Q: The target is an esterase from Bacilli, possibly a single domain of it, with this sequence: MTQTNSNSDNTPTNLPPNYDELKKAANRQANWKERLAAVEELGNWKSEPTIDLLTHRMNHDSVYQVQEAAYEKLKDFGENVHMPERKKFDLIKDTSKVLVRIKKSLPVGHTYEEFKEKLQKMRSDIYDTYKGDKGEDFERWLEEQWKAAPFKQPRRR

The starting minibinder is: SAEERDELYYYLINYIMDELDYALDRLEDDDEDLTDAEEDALWDRVKYLEFLAIYVFYYFNNQ

Predicted complex (target, then binder):
Amino acid sequence: MTQTNSNSDNTPTNLPPNYDELKKAANRQANWKERLAAVEELGNWKSEPTIDLLTHRMNHDSVYQVQEAAYEKLKDFGENVHMPERKKFDLIKDTSKVLVRIKKSLPVGHTYEEFKEKLQKMRSDIYDTYKGDKGEDFERWLEEQWKAAPFKQPRRR
Amino acid sequence: SAEERDELYYYLINYIMDELDYALDRLEDDDEDLTDAEEDALWDRVKYLEFLAIYVFYYFNNQ
């Protein structure tokens, strides 16, 4: 078994052997847990490329937990950074409109679980992002969105 | 690239969602004079667009 520890020193050129895979994972928009795991690992490798990538995640990720992890890793690197304010809205463009569309597409009398299932199938990117952002509040938040969405039903014969 | 793949996904899924919105708005519009055949065609289109959204996600998620 070949050990790669010789590439783990503290210099600016220090990159993990799987850097390309980690970069892809850190940029994957539809899986916040995969981005988080990549940010955590990249945080073990202080270098200009990893600092740039972590700074981008800290400032622009749609999921606060990923932003927070990137911030902590940059602090560990000794970077002078400030934690961004937590976004409350517009994590993915037009989410409220999409939720209304999904509700309108379901028959009268459908359940919250049927609505949630259809959202997860049709827009897994929205489902993943808001589940990551809301954490334990996700189910309550989504059900509130479902209840608040207009209940005027399209014509059905 | 991953960024280009994500851009294409969002272009396609947003197009599909807009088409779905248009079809559902026509079905919801009390003032629109739809025949039974037109109403059925709109529901067929809705079903098609929903399937397409699921398929597009699967396609990009399995690349």

A: All structures and binding outcomes here are computed predictions, with no experiment behind them.

Q: The first round is E28D. In the binder's first helix, Glu28 forms a salt bridge with the target's Lys104 and rests against Lys152 and Pro154. Is the variant predicted to bind more weakly than the starting design, or more strongly?

A: More weakly, by prediction, so the start remains the incumbent, the best design so far. Asp28 touches only Lys152, and the binder's Leu27 and Asp30 lose contacts too. Aspartate keeps the charge but is probably too short to reach Lys104.

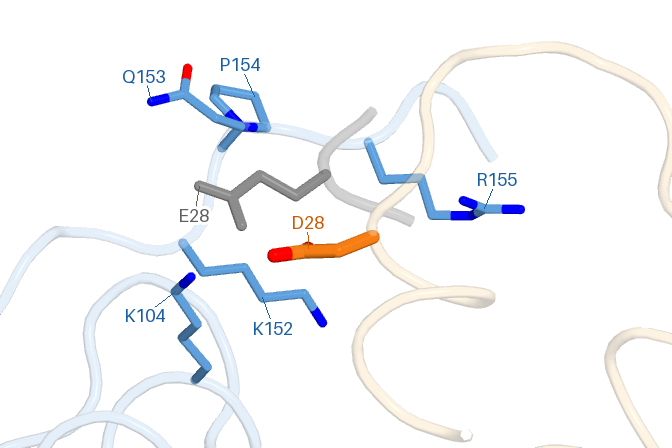
E28D near the target's Lys104, Lys152 and Pro154, with the old side chain gray, the new one orange and target residues blue. Each close-up shows one of several predicted models, with close polar atoms joined by dashes; the discussion ignores those that don't recur across predictions.

Q: Next is N61D. Asn61, late in the binder's second helix, has no steady target contact. Is the variant expected to be worse at binding than the incumbent?

A: No, it is predicted to be far better, and it becomes the incumbent. Asp61 forms a salt bridge with the target's Arg28, lies against Arg28 and Gln29, and hydrogen-bonds to the backbone of Gln29 and Ala30. The binder's Asp25 also pairs with the target's Lys104. The added charge seems to anchor the helix end to this target loop.

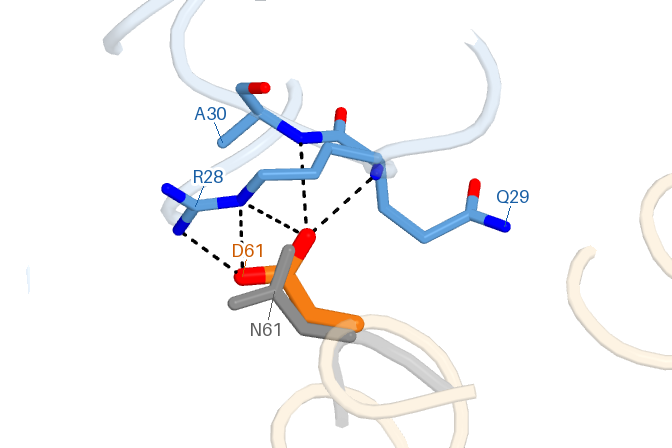
N61D beside the target's Arg28, Gln29 and Ala30, with the old binder laid onto the new pose.

Q: In the binder's first helix, Arg26 only grazes the target's Arg155. If we swap in R26E, does the predicted hold change?

A: Not really; the modelled hold is as before, and the incumbent stays. Glu26 finds no steady partner, which may be why reversing the charge matters so little.

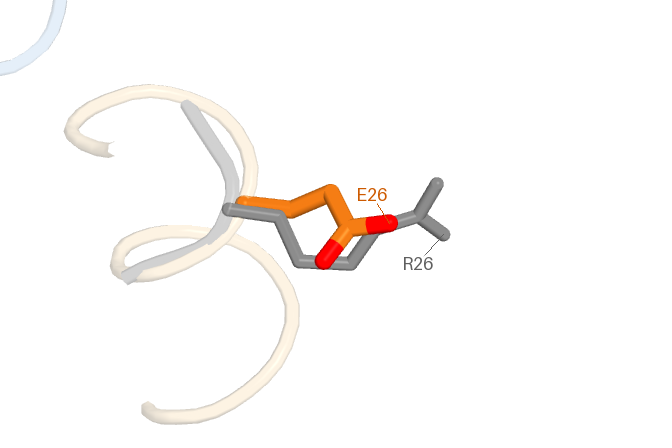
R26E, with no target residue close enough to be drawn.

Q: Met17, in the same helix, lies against the target's Val98 and Arg123, and its backbone hydrogen-bonds to Arg101. Does M17Y reduce the binder's modelled hold?

A: Yes, the predicted hold falls sharply, so Met17 stays. Tyr17 touches all those residues but lacks the hydrogen bond. The contacts hardly explain so large a drop; perhaps a rigid ring fits poorly where flexible methionine can adapt.

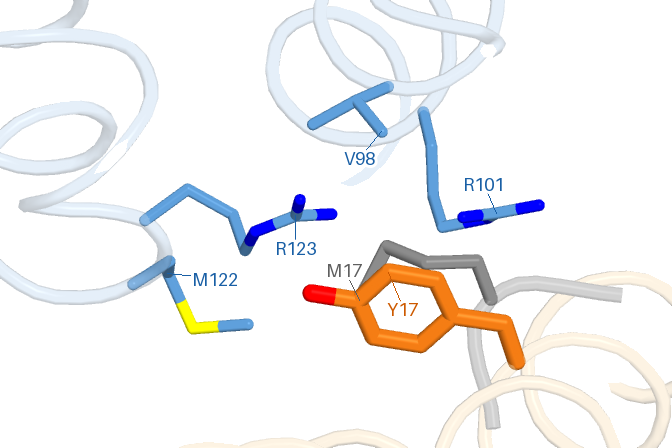
M17Y among the target's Val98, Arg101, Met122 and Arg123.

Q: Asn62, in the binder's tail, brushes the target's Lys24. Would you expect N62Y to loosen the hold?

A: No, the computed hold is about the same, and the mutation is dropped. Tyr62 also just brushes Lys24, so its ring seems to add little. Contacts elsewhere shift without a clear net effect.

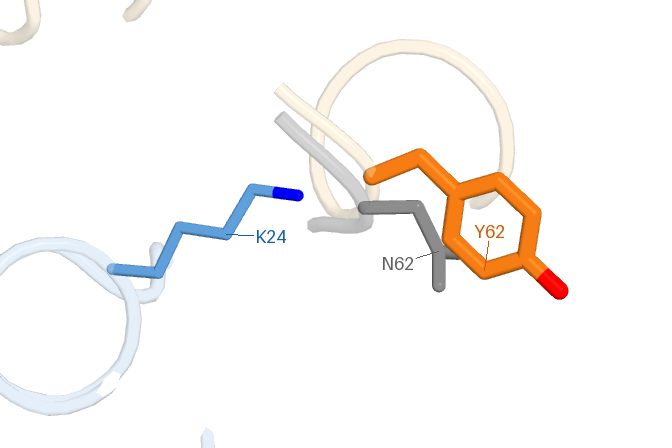
N62Y near the target's Lys24.

Q: Phe60, in the binder's second helix, lightly touches the target's Gln29. Does F60G push the computed affinity up or down?

A: Down, in the prediction, so Phe60 stays. Gly60 makes no steady contact, and the binder's Phe57 loses touch with Gln29. Glycine may destabilize the helix, or the ring may have been supporting its neighbors.

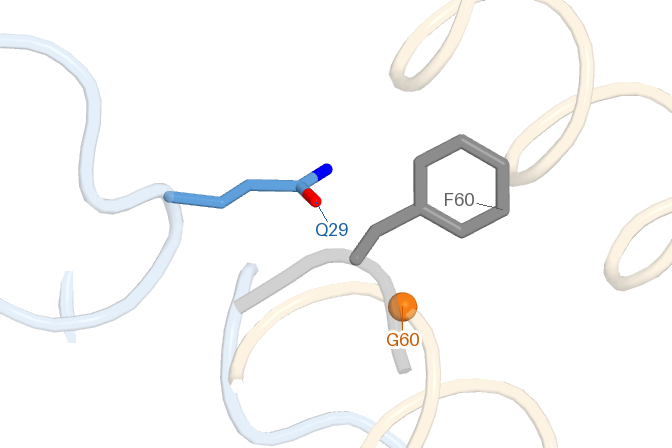
F60G near the target's Gln29.

Q: The binder's Phe57 sits against the target's Gln29, Ala30, Ser124 and Asp125. Is F57N expected to bind more weakly than the incumbent, or more strongly?

A: More strongly, according to the prediction, and it becomes the incumbent, keeping N61D. Asn57 hydrogen-bonds to the target's Gln29 and Ser124 and to the backbone of Met122 and Ser124. A small amide that both donates and accepts hydrogen bonds appears to suit this polar patch better than a ring. Elsewhere, the binder's Glu50 gains contacts with Ser105 and Lys118, and Asp21 pairs with Lys97, while Met17's backbone bond and Asp25's bridge to Lys104 go.

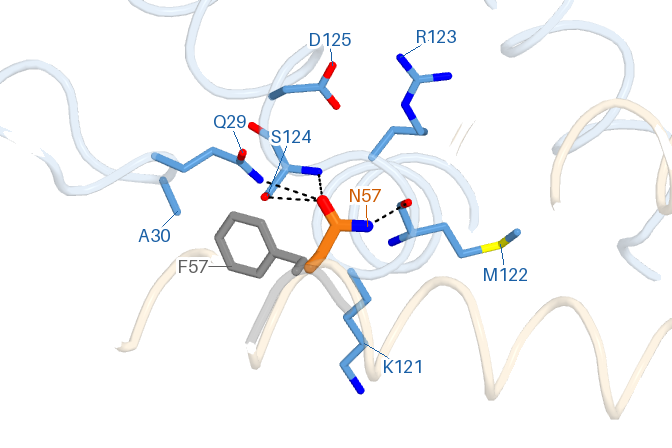
F57N among the target's Gln29, Ala30, Met122, Ser124 and Asp125.

Q: Asp30, in the loop between the binder's helices, forms a salt bridge with the target's Lys152. Is D30A modelled as worse at binding?

A: No, the two are predicted to be comparable, and the incumbent stays. Ala30 has no steady contact, while the binder's Glu39 gains a salt bridge with the target's Arg157. The lost bridge may be too exposed to water to contribute much.

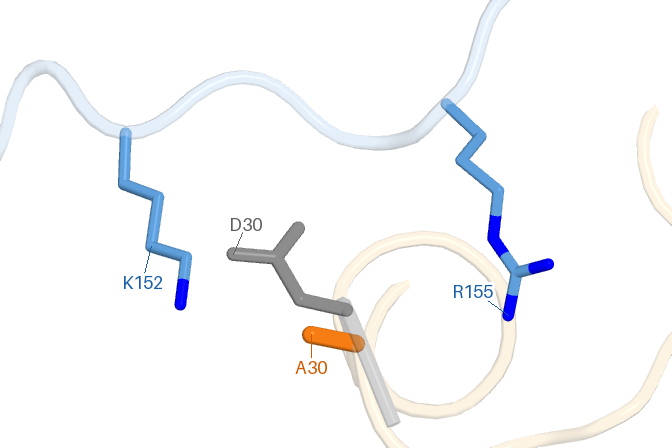
D30A near the target's Lys152 and Arg155.

Q: Asp40, in the binder's second helix, makes only glancing contact with the target's Arg157. With D40E, is the binder predicted to hold on any differently?

A: Not in the model, so Asp40 stays. The longer Glu40 finds no steady partner, and the binder's Glu39 no longer rests on Arg157. That end of the target may be too mobile to reward extra reach.

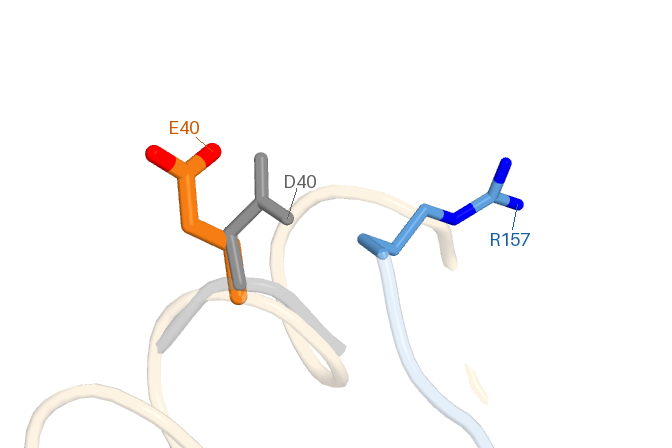
D40E near the target's Arg157.

Q: Back to the binder's Asp30 and its bridge to the target's Lys152. Does D30Q reduce the computed hold?

A: No, the predicted hold is essentially unaffected, and the incumbent stands. Gln30 gives up the bridge and merely skims the target's Arg155. Together with the alanine result, this suggests the charge is dispensable.

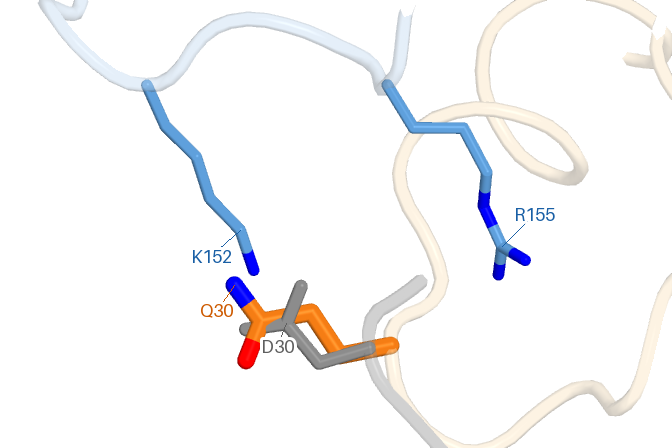
D30Q near the target's Lys152 and Arg155.

Q: Next door in the binder's loop, Asp29 hydrogen-bonds through its backbone to the target's Arg155. Would you expect D29Q to loosen the hold?

A: No, the modelled hold is much the same, and Asp29 stays. The new glutamine keeps only faint contact with Arg155, so that bond seems to contribute little.

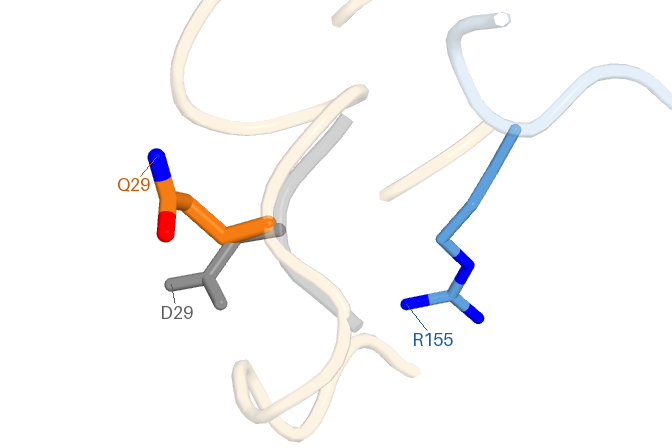
D29Q near the target's Arg155.

Q: Asp25, in the binder's first helix, now forms a salt bridge with the target's Arg101. Does D25Q move the modelled affinity up or down?

A: Neither, by prediction, so it is not kept. Gln25 has no steady contact, and the binder's Asp21 loses its bridge to the target's Lys97. Asp21 still pairs with Arg101, which may make Asp25 redundant.

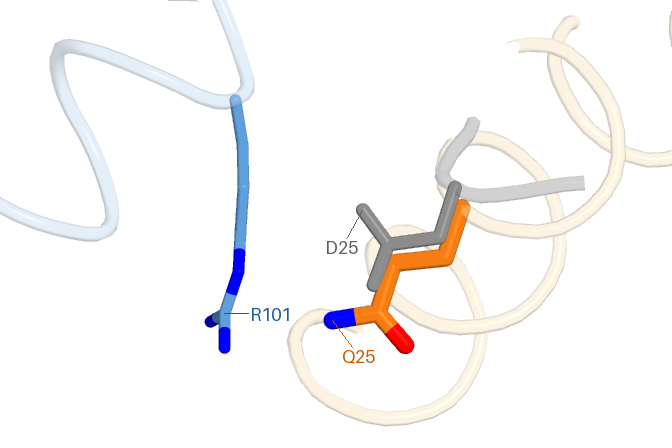
D25Q near the target's Arg101.

Q: Ile13, also in the binder's first helix, nestles against the target's Arg123. Is I13F predicted to bind more weakly or more strongly?

A: Far more weakly, the prediction says, so Ile13 stays. Phe13 still touches Arg123, but despite some new bonds elsewhere, the binder loses the contacts of Tyr10 with Asp125, Ile54 with Met122 and Asn57 with Gln29. The ring probably crowds a snug site and displaces both helices.

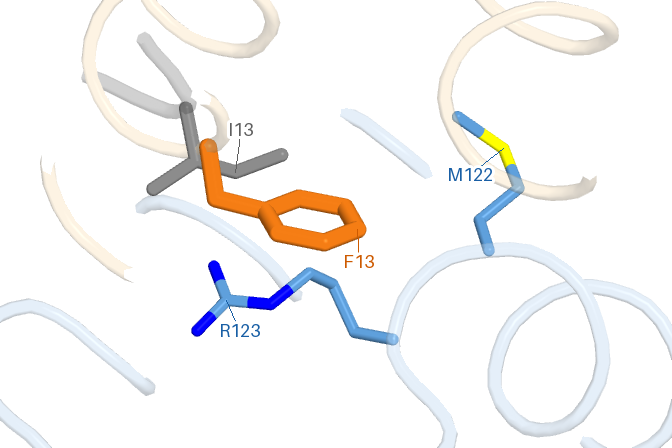
I13F against the target's Met122 and Arg123.

Q: Returning to the binder's Asp25, paired with the target's Arg101, is D25E expected to be worse at binding?

A: No, the predictions are comparable, and the incumbent stays. Glu25 keeps the salt bridge. Since keeping it and losing it come out alike, this position appears tolerant.

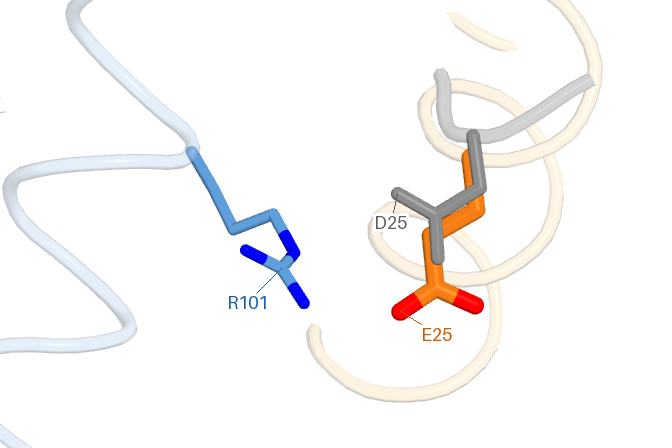
D25E beside the target's Arg101.

Q: Ala53, in the binder's second helix, touches the target's Met122. If we swap in A53L, does the modelled hold change?

A: Yes, it is predicted to weaken, so Ala53 stays. Leu53 still meets Met122, but the binder's Glu50 loses contacts with the target's Ser105 and Lys118, and Asn57 loses its bond to Gln29. The larger side chain may prop the helix away.

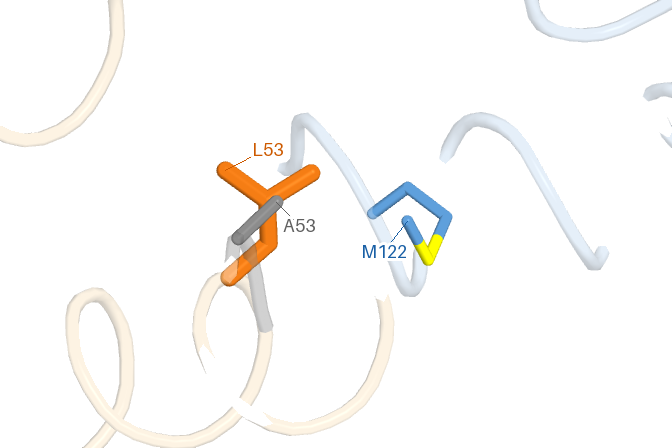
A53L against the target's Met122.

Q: Does A53V, at that same contact with the target's Met122, reduce the predicted hold?

A: Yes, the computed hold is reduced, and the incumbent stands. Val53 touches Met122, but Glu50 suffers the same losses, and the binder's Met17 leaves the target's Arg123. Even valine seems too bulky, and it also favors helices less than alanine does.

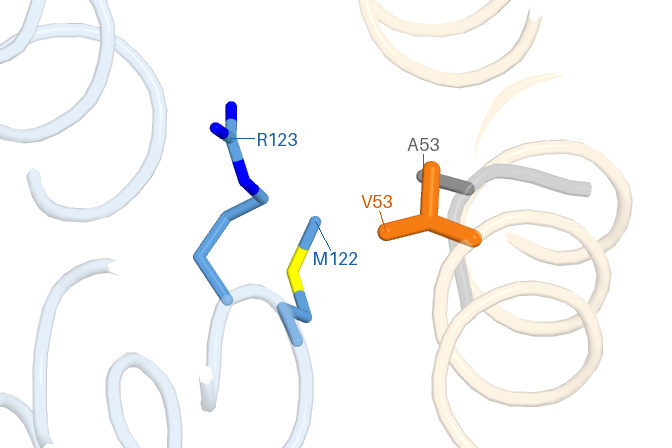
A53V beside the target's Met122 and Arg123.

Q: Glu3, near the start of the binder's first helix, rests on the target's His56. Would you expect E3T to loosen the hold?

A: No, the predicted hold is about unchanged, and Glu3 stays. Thr3 hydrogen-bonds to His56, apparently an even trade at the edge of the interface.

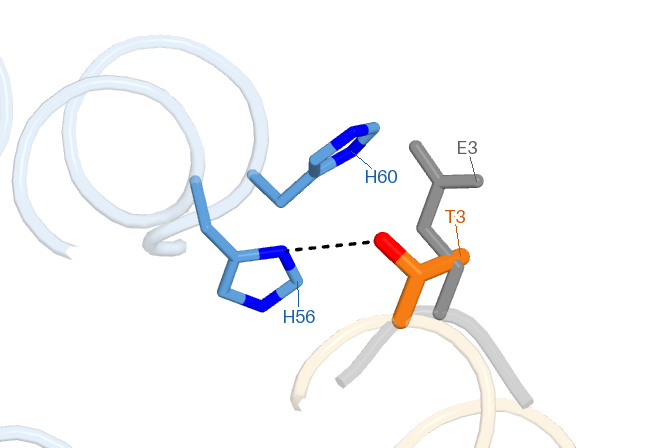
E3T near the target's His56 and His60.

Q: The binder's Asn57 hydrogen-bonds to the target's Gln29 and Ser124 and to the backbone of Met122 and Ser124. Does N57D push the computed affinity up or down?

A: Far down, by prediction, so Asn57 stays. Asp57 keeps the Ser124 bonds but loses those to Gln29 and Met122, and the binder's Asp61 loses its bond to the Gln29 backbone. Aspartate lacks the amide's hydrogen-bond donor and puts negative charge near the target's Asp125; both probably hurt.

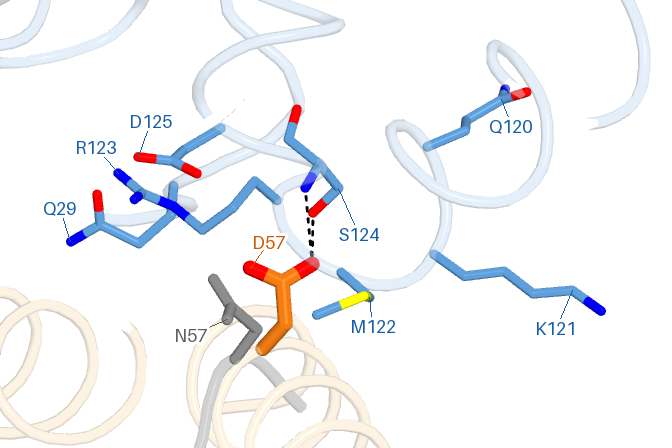
N57D among the target's Gln29, Met122, Ser124 and Asp125.

Q: Which design is best overall?

A: The one carrying N61D+F57N, predicted to bind far better than the start, with a confidently modelled interface: SAEERDELYYYLINYIMDELDYALDRLEDDDEDLTDAEEDALWDRVKYLEFLAIYVNYYFDNQ

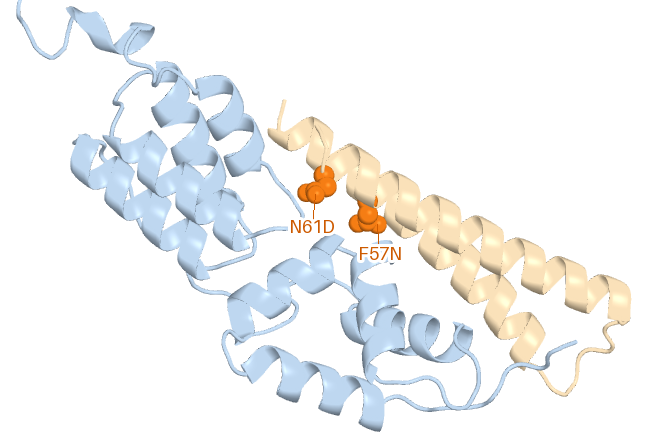
The whole final complex, with the target pale blue, the binder pale orange and the side chains that differ from the start as orange spheres.

Q: What does this target want from a binder?

A: The predictions favor an acid at binder position 61 for the target's Arg28 loop, a neutral amide at 57 for Gln29 and the Met122 to Ser124 stretch, and glutamate's reach at 28 for Lys104. Against the target's Val98, Met122 and Arg123, they favor closely fitting nonpolar side chains: the binder's Ile13, Met17 and Ala53.

The modelled interface also uses the binder's Tyr9 and Tyr10 at Asp125, Asp21 at Lys97 and Arg101, Trp43 along Pro154 to Arg156, Glu50 at Ser105 and Lys118, and Ile54 at Lys121 and Met122, though no round mutates them. Binder positions 3, 25, 26, 29, 30, 40 and 62 tolerate the mutations tried, without predicted gain.

The predictions argue against aromatic rings at 13 and 17, extra bulk at 53, a shorter acid at 28 and glycine at 60. Although much of this target surface is positively charged, they also disfavor an acid at 57, beside the target's own Asp125.